# Refining a nanobody against a histidine phosphatase family protein

The surface this nanobody covers is a set of helices and adjoining loops on a histidine phosphatase family protein from Alphaproteobacteria. Much of it is hydrophobic, built from tryptophan, phenylalanine and leucine side chains, with arginines and a few other polar residues among them.

Target sequence: MALTLLRHTTPDVAPGICYGRTDLDVVDTFAEEAARVVVSLPRIDRIFSSPLMRCASLADFVGEQTGLSPIRDDRLIEMDFGRWEMQAWGDLPRHELDAWANDFLDARPHGGESVAELTARTRAAIS

Starting nanobody: QVQLQESGGGLVQPGGSLRLSCAASGSIDSFLKVGWYRQAPGKQREQVATILLQVLPIYADSVKGRFTISRDNAKNTVYLQMNSLKPEDTAVYYCNAAWSDGLLGIEDSWGQGTQVTVSS

Here is the predicted structure of the unmutated complex.
């Protein structure tokens, strides 16, 4: 049994904006992007996906091409960035960015999830 | 697992420049955080420059405009270009990275440090 990890296609959001848990849709080049992903895929037997639109859209596209039905799993949702969500990375409070850099695994200056919390739930999903 | 080796330290006059290198024993494409910290005698270690999530560089206020962090993924090396050096920049400089081991575990690595001395 092999595991292949795919990142979602381009989300409909301006460059440089922080997002994780925010449920963003994809841009109109989605079909072209998704087709390129499918061309490079190995043979697969199952598809698991975050329920967020940008991830589910790719999973559904792959499912149509392979004849598989994707399974949604909330534990695969991207990091919750709390108060930083939908703000430009360049506009974030400097002392909060410093706190994150200085305690990368455990700090939650944004009030969302730590890297450690994210890692624990995603690891549980694939075990 | 990933080992970090600093080089490029030395003695330099005020106003001079140095380029520090941090060579990684593995791919730096997997680094979630990589950067430079420094510790002067009798002081706490402080953040100098860090790349977060491979795209977001942050700098300590004391070095902003003078220091630049960069990376060369083909060489698995992270750089700190230090210009307009001041005696206050004298410290041991450490490379630090946090990275994924491919099983969704996160590990943290430090180099041994390289001395930078800015003196007339």
């Amino acid at each position: 049994m092999a595991l292949t990890l795919l990142r979602h296609t381009t989300p409909d959001v301006a460059p440089g904006i922080c997002y994780g848990r925010t449920d963003l849709d994809v841009v109109d080049t989605f079909a072209e992007e998704a087709a390129r992903v499918v061309v490079s895929l190995p043979r697969i037997d199952r598809i698991f996906s975050s329920p967020l639109m940008r991830c589910a859209s790719l999973a559904d596209f792959v499912g149509e091409q392979t004849g598989l039905s994707p399974i949604r799993d909330d534990r695969l949702i991207e990091m919750d960035f709390g108060r930083w969500e939908m703000q430009a990375w360049g506009d974030l409070p400097r002392h909060e960015l410093d706190a994150w850099a200085n305690d990368f695994l455990d700090a939650r200056p944004h009030g969302g999830e730590s890297v450690a919390e994210l890692t624990a739930r995603t690891r549980a999903a694939i075990s | 697992q990933v080992q970090l080796q600093e080089s490029g330290g030395g003695l330099v006059q005020p106003g001079g420049s140095l380029r520090l290198s941090c060579a990684a024993s593995g791919s730096i494409d997997s680094f979630l955080k990589v950067g430079w910290y420094r510790q002067a005698p009798g002081k706490q270690r402080e953040q100098v420059a860090t790349i977060l999530l491979q795209v977001l560089p942050i700098y300590a206020d004391s070095v902003k405009g003078r220091f630049t962090i960069s990376r060369d993924n083909a060489k698995n090396t992270v750089y700190l270009q230090m210009n307009s050096l001041k005696p206050e920049d004298t410290a041991v400089y450490y490379c630090n990275a946090a990275w994924s081991d491919g099983l969704l575990g996160i590990e943290d690595s430090w180099g041994q440090g390289t001395q930078v001395t800015v003196s007339s």

Residues are numbered sequentially along each chain, without an antibody numbering scheme. At the start, the binder's CDR1 loop meets target Ala101 and Phe104, CDR2 lies across target Trp89, Leu97 and Trp100, and CDR3 reaches the helix bearing target Thr119, Thr122 and Ile126.

All structures and binding changes here are computed predictions, with nothing measured in the lab. Each round makes one or more swaps in the binder and compares the result with the parent sequence, the best design so far.

## CDR3 beside target Arg123

Round 1 tries Gly105→Phe, which is predicted to leave the binder holding the target more tightly. Like the glycine, the new ring only grazes target Thr119 and Arg123, so its own contacts do not explain the gain. Elsewhere, binder Leu103 settles against target Leu118, while binder Asp61 loses its salt bridge to target Arg94. Replacing a flexible glycine may help shape the loop. Phe105 is carried forward.

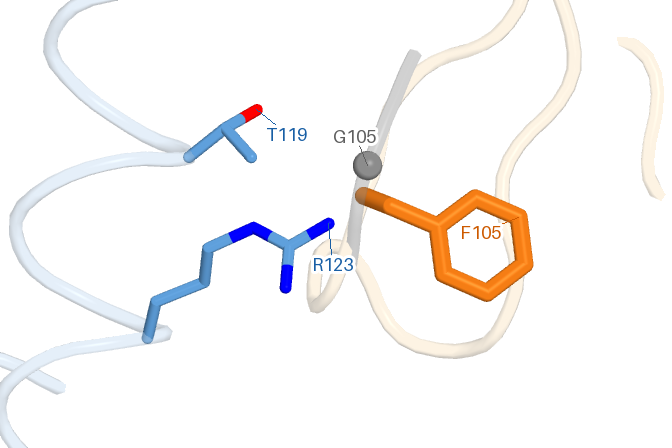
Gly105→Phe beside target Thr119 and Arg123, with the old side chain in gray, the new one in orange and target residues in blue. These views use one predicted model apiece and draw its polar contacts as dashes; some don't hold up in repeat predictions, and the text doesn't count them.

## CDR1 and its neighbors around target Phe104

Round 2 combines Leu32→Asn + Tyr59→Phe + Asp101→Gly. Under these swaps, predicted affinity falls sharply. In the parent sequence, Leu32 rests on target Phe104, the backbone of Tyr59 hydrogen-bonds to target Arg94, and Asp101 skims target Leu5. The variant cannot be placed reliably on the target, and this round alone cannot say which swap is responsible.

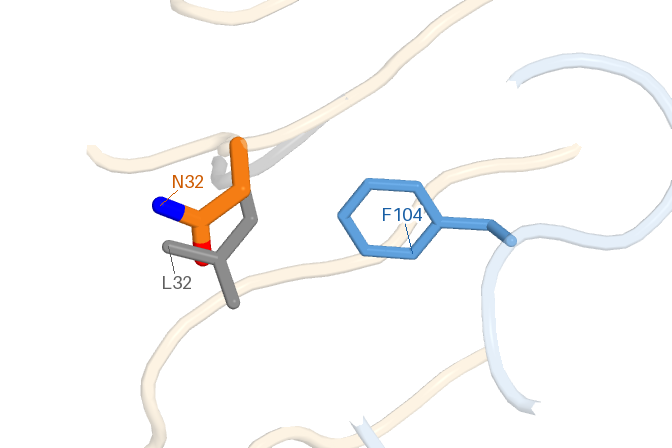
Leu32→Asn beside target Phe104.

In round 3, the modelled affinity of Leu32→Arg + Thr50→Arg + Ile58→Phe comes out far behind that of the parent sequence. The original residues lie against target Phe104, Ala101 and Leu97, respectively, and no dependable complex emerges once they are replaced. Long, charged arginines plausibly suit this nonpolar patch poorly, although the bulkier ring at 58 could also contribute.

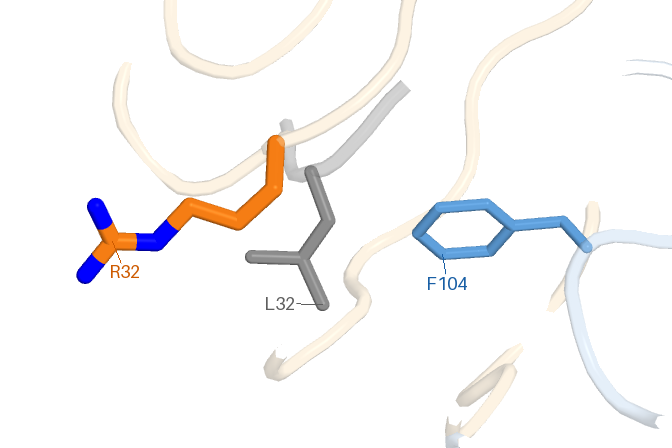
Leu32→Arg beside target Phe104, with the variant laid onto the earlier design's pose.

Round 4 introduces Leu32→Asn alone, and what you get is a large decline in predicted binding. Again the binder has no trustworthy position. Asparagine is close to leucine in size but ends in a polar amide, which suggests that the ring of target Phe104 needs a hydrophobic partner here. This swap could account for round 2 by itself, though that does not clear the other two swaps.

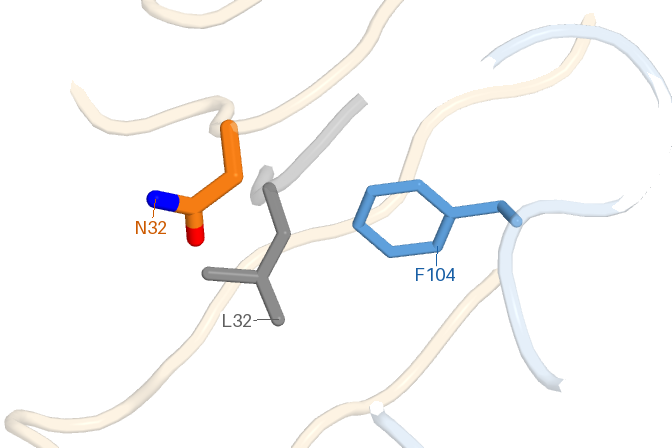
The single swap Leu32→Asn, with target Phe104.

Round 5 makes Leu32→Asn + Leu52→Pro + Phe105→Glu, which is expected to leave the binder gripping far less tightly. Binder Leu52 had been nestled among target Trp100, Ala101 and Phe104, and the variant's contacts are too uncertain to read. Because Asn32 is so damaging alone, we learn little about the proline or the glutamate. The parent sequence remains that of round 1.

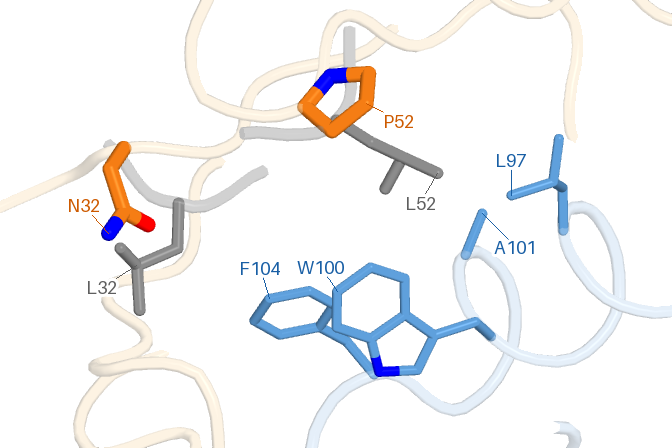
Leu52→Pro and Leu32→Asn with target Leu97, Trp100, Ala101 and Phe104, the variant overlaid on the earlier design's pose.

## CDR2 and CDR1 along the helix of target Leu97

Under Val55→Ala, in round 6, computed affinity goes up. The valine has no consistent partner, whereas the smaller alanine sits against target Leu97. Its neighbors shift too: binder Leu52 gains target Leu97, binder Leu53 reaches target Phe81, and binder Gln54 meets target Trp89. In exchange, binder Leu56 leaves target Trp89 and Leu97, and binder Leu103 leaves target Leu118. Trimming a side chain seems to let CDR2 seat itself better. Ala55 is kept.

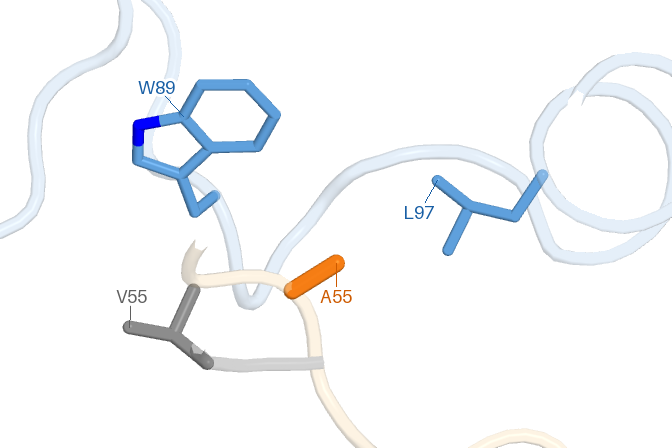
Val55→Ala with target Trp89 and Leu97, the old binder laid onto the new pose.

In round 7, the predicted affinity of the Ile58→Leu variant comes out about even with the parent sequence. Both isomers lean on target Arg94 and Leu97, and only isoleucine also touches target Asp98. That contact, and the exact branching of the side chain, appear to matter little. Ile58 stays.

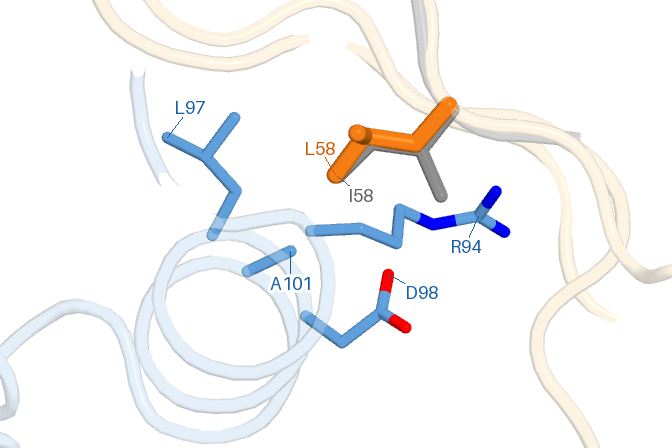
Ile58→Leu among target Arg94, Leu97, Asp98 and Ala101.

Introduce Lys33→Leu in round 8, and the result is a steep decline in modelled binding. The lysine hydrogen-bonds to the backbone of target Ala101 and lies against target Ala101 and Phe104. With leucine, no credible bound arrangement appears. Leucine offers hydrocarbon but no side-chain hydrogen bond donor, so the lysine's amino group or its reach is probably what is missed.

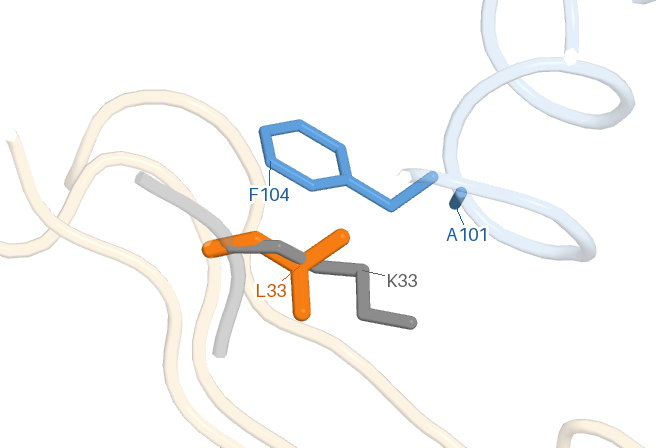
Lys33→Leu beside target Ala101 and Phe104.

Round 9 tries Leu52→Glu, which by prediction leaves the binder attached much more weakly. This leucine is now surrounded by target Leu97, Trp100, Ala101 and Phe104, and the glutamate variant finds no reliable fit. A likely reason is that a carboxylate here would have to shed water with no positive charge to compensate. Leu52 stays.

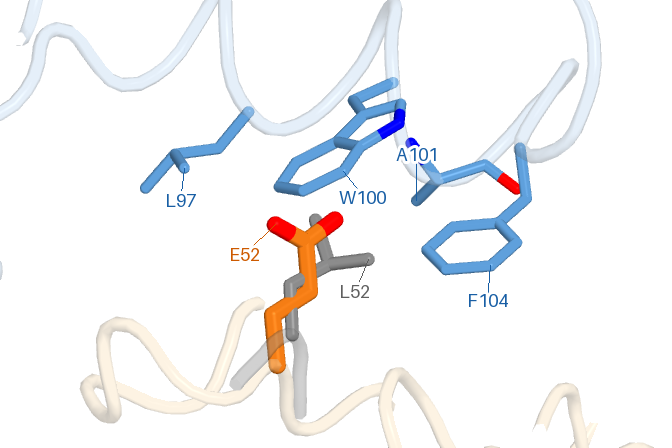
Leu52→Glu with target Leu97, Trp100, Ala101 and Phe104, the variant superimposed on the earlier design's pose.

With Leu56→Pro, in round 10, expected affinity rises. Either residue rests on target Gly90 and no other contact changes, so the contacts offer no explanation. Proline restricts the backbone and may steady CDR2 in its bound shape. Pro56 joins the parent sequence.

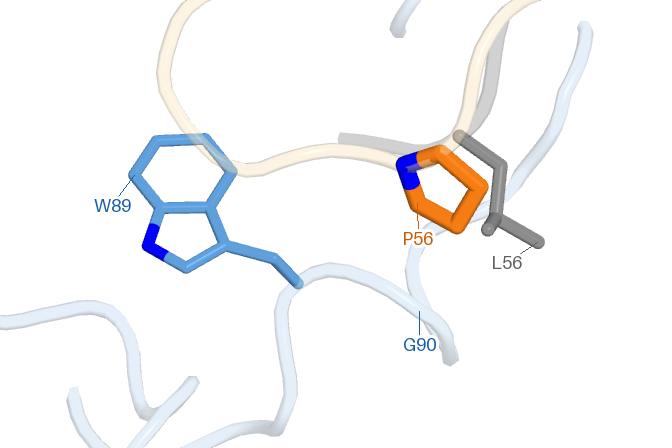
Leu56→Pro beside target Trp89 and Gly90.

## From target Ile126 across to target Phe104

In round 11, the computed affinity of Ala98→Gly + Leu104→Phe + Asp108→Asn comes out ahead of the parent sequence. Binder Leu104 touches target Leu5 and Ile126 and makes a backbone hydrogen bond to target Arg123. The phenylalanine gives up that bond but spreads across target Leu5, Leu76, Thr122, Arg123 and Ile126, a largely nonpolar pocket suited to a ring.

Binder Asn108 adds target Phe104 to the existing contact with target Leu105, while binder Gly98 mostly withdraws from target Phe104. Elsewhere, binder Gln47 hydrogen-bonds to target Asp98, binder Leu103 meets target Leu5, and binder Ile106 meets target Phe104. The filled pocket is an appealing explanation, but no swap is isolated here. All three are carried forward.

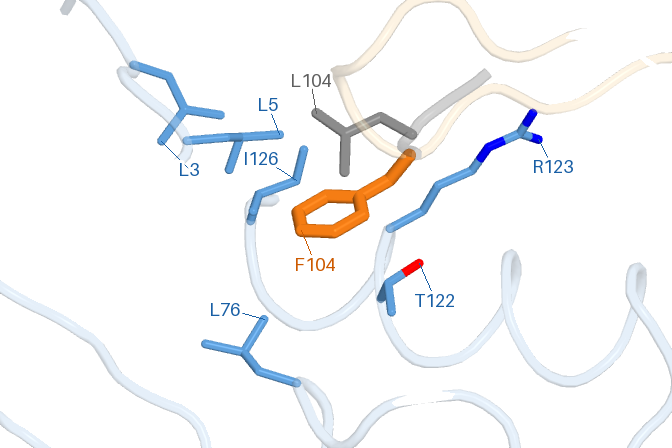
Leu104→Phe among target Leu3, Leu5, Leu76, Thr122, Arg123 and Ile126.

Round 12 introduces Gln54→Gly + Phe105→Glu + Asn108→Asp, and you get a decline in predicted binding. Binder Glu105 forms a salt bridge with target Arg123, but Gly54 loses most of the glutamine's contact with target Trp89. Binder Asp108 keeps the asparagine's partners, and among other shifts the bond from binder Gln47 to target Asp98 disappears. The cost cannot be assigned to one swap, but a new salt bridge evidently does not guarantee a better design.

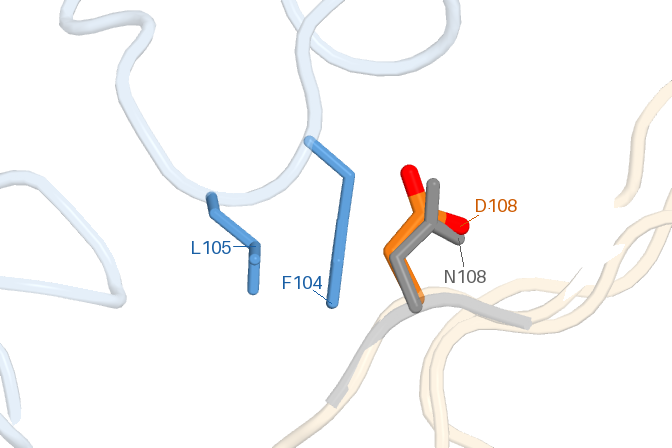
Asn108→Asp beside target Phe104 and Leu105.

Round 13 makes Phe104→Trp in the binder, which is modelled as loosening its hold. Of the pocket that phenylalanine occupies, tryptophan retains only target Ile126, and neighboring binder Leu103 loses target Leu5. The double ring is probably too large to seat in the same way, so phenylalanine stays.

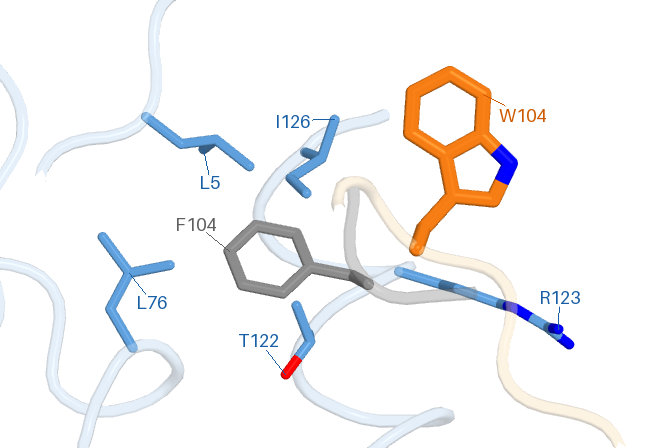
Binder Phe104→Trp with target Leu5, Leu76, Thr122, Arg123 and Ile126.

Under Lys33→Tyr, in round 14, predicted affinity drops a long way. Tyrosine still touches target Phe104 but loses both the packing and the hydrogen bond at target Ala101. Binder Leu32 also comes off target Phe104, and binder Tyr37 and Gln47 lose their bonds to target Asn102 and Asp98. Together with round 8, this suggests that the site needs lysine's slender chain and a donor that reaches the target backbone.

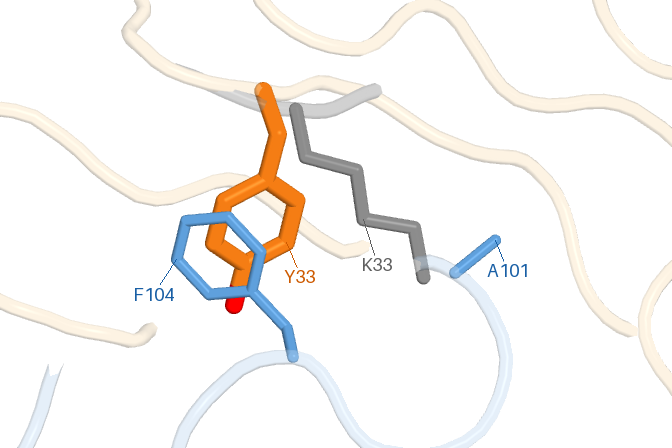
Lys33→Tyr beside target Ala101 and Phe104.

## Along CDR3 and back to CDR2

In round 15, the expected affinity of the Gly102→Gln variant is roughly level with the parent sequence. Both residues merely brush target Leu5. Backbone hydrogen bonds appear from binder Leu103 and Phe104 to target Arg123 and Thr119, while binder Leu103 loses target Leu5 and binder Leu52 trades target Phe104 for Ala101. These shifts may cancel or simply be minor. Gly102 is retained.

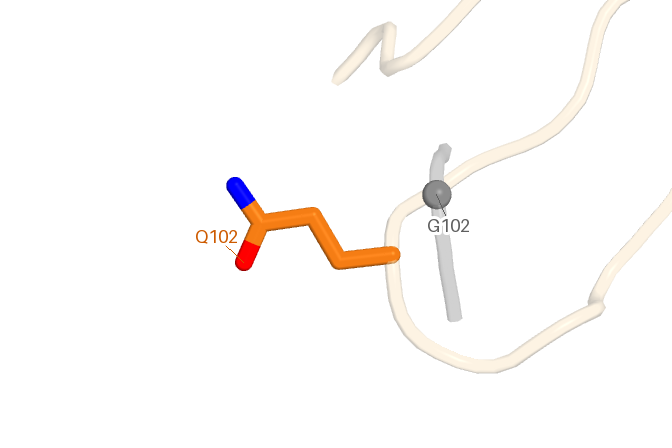
Gly102→Gln, with no target residue close enough to be drawn.

Bring in Ile106→Leu for round 16, and computed binding weakens. Isoleucine spans target Phe104 and Val115, whereas leucine reaches only Val115. Binder Leu52 and Leu103 also lose target Phe104 and Leu5, though they do so in round 15 without a net cost. Isoleucine's branching therefore seems to matter here, and it stays. Compare round 7, where the same swap at another site makes little difference.

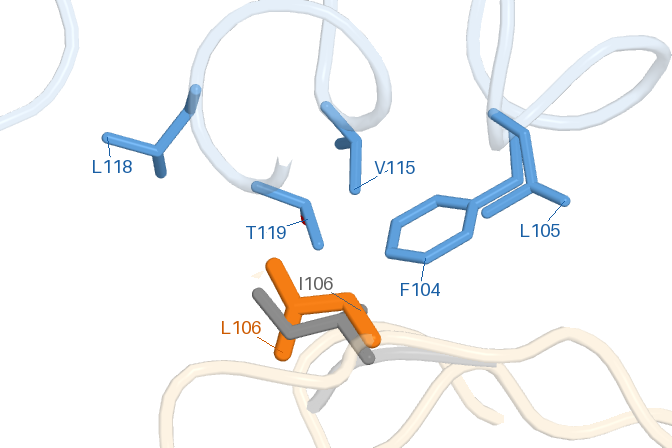
Ile106→Leu among target Phe104, Leu105, Val115, Leu118 and Thr119.

Round 17 tries Gly98→Tyr, which is predicted to leave the binder holding on about as tightly. The ring lies against target Phe104 and Leu105, where glycine hardly makes contact. Meanwhile, binder Tyr37 loses its hydrogen bonds to target Ala101 and Asn102, and binder Gln47 loses its bond to target Asp98. Added packing may be offset by those losses. Gly98 remains.

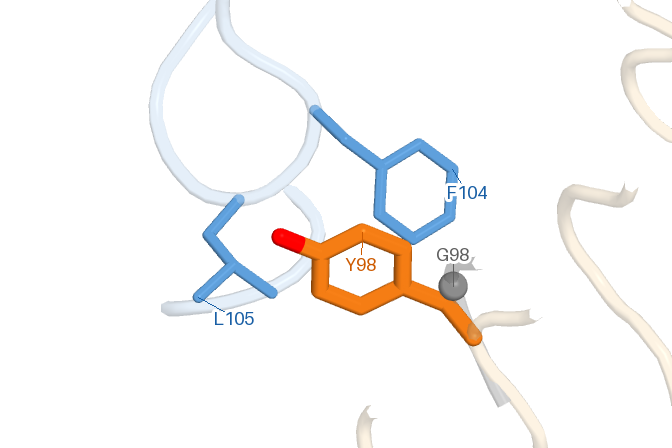
Gly98→Tyr beside target Phe104 and Leu105.

Under Thr50→Phe + Tyr59→Asp + Phe104→Asn, in round 18, modelled affinity goes down. Binder Phe50 touches target Asp98 as well as Ala101, and Asp59 preserves the backbone bond to target Arg94. Binder Asn104 hydrogen-bonds to target Arg123 but gives up the ring's packing, and the framework bonds to target Asn102 and Asp98 vanish. The vacated pocket is a plausible cause, although the other swaps may share in it. None is kept.

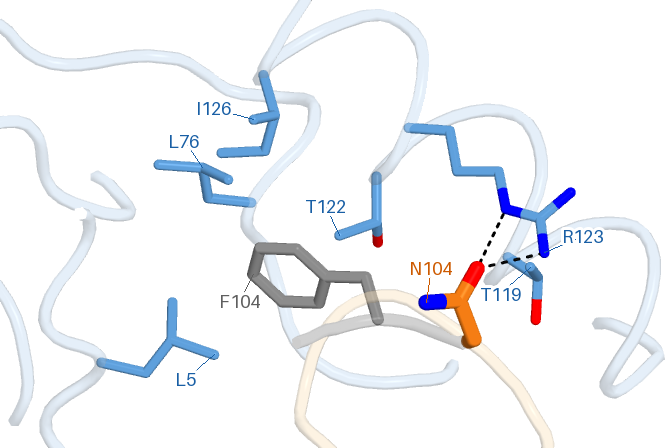
Binder Phe104→Asn with target Leu5, Leu76, Thr119, Thr122, Arg123 and Ile126.

## The whole interface

The best design is the one from round 11, carrying Val55→Ala + Leu56→Pro + Ala98→Gly + Leu104→Phe + Gly105→Phe + Asp108→Asn. Its predicted binding is far better than that of the starting nanobody, and its interface is modelled with confidence.

Final nanobody: QVQLQESGGGLVQPGGSLRLSCAASGSIDSFLKVGWYRQAPGKQREQVATILLQAPPIYADSVKGRFTISRDNAKNTVYLQMNSLKPEDTAVYYCNAGWSDGLFFIENSWGQGTQVTVSS

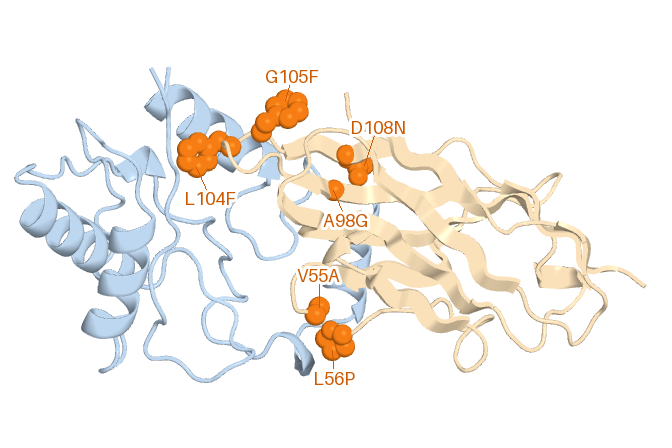
The whole final complex, with the target in pale blue, the binder in pale orange and side chains that differ from the start as orange spheres.

The predictions favor a binder that surrounds target Ala101 and Phe104 with hydrophobic leucines at binder positions 32 and 52, and a lysine at 33 that bonds to the target backbone. In CDR2 they favor a small alanine at 55 and proline at 56, with either isoleucine or leucine at 58. In CDR3, phenylalanine at 104 appears to suit the pocket by target Ile126, isoleucine at 106 links target Phe104 and Val115, and phenylalanine is preferred to glycine at 105. Binder positions 98 and 102 accept the larger residues tried, without benefit.

They argue against polar or charged replacements for binder Leu32 and Leu52, against leucine or tyrosine in place of Lys33, and against tryptophan at 104 or leucine at 106. On this surface, the predictions mainly reward well-fitted hydrophobic side chains arranged around the lysine's hydrogen bond.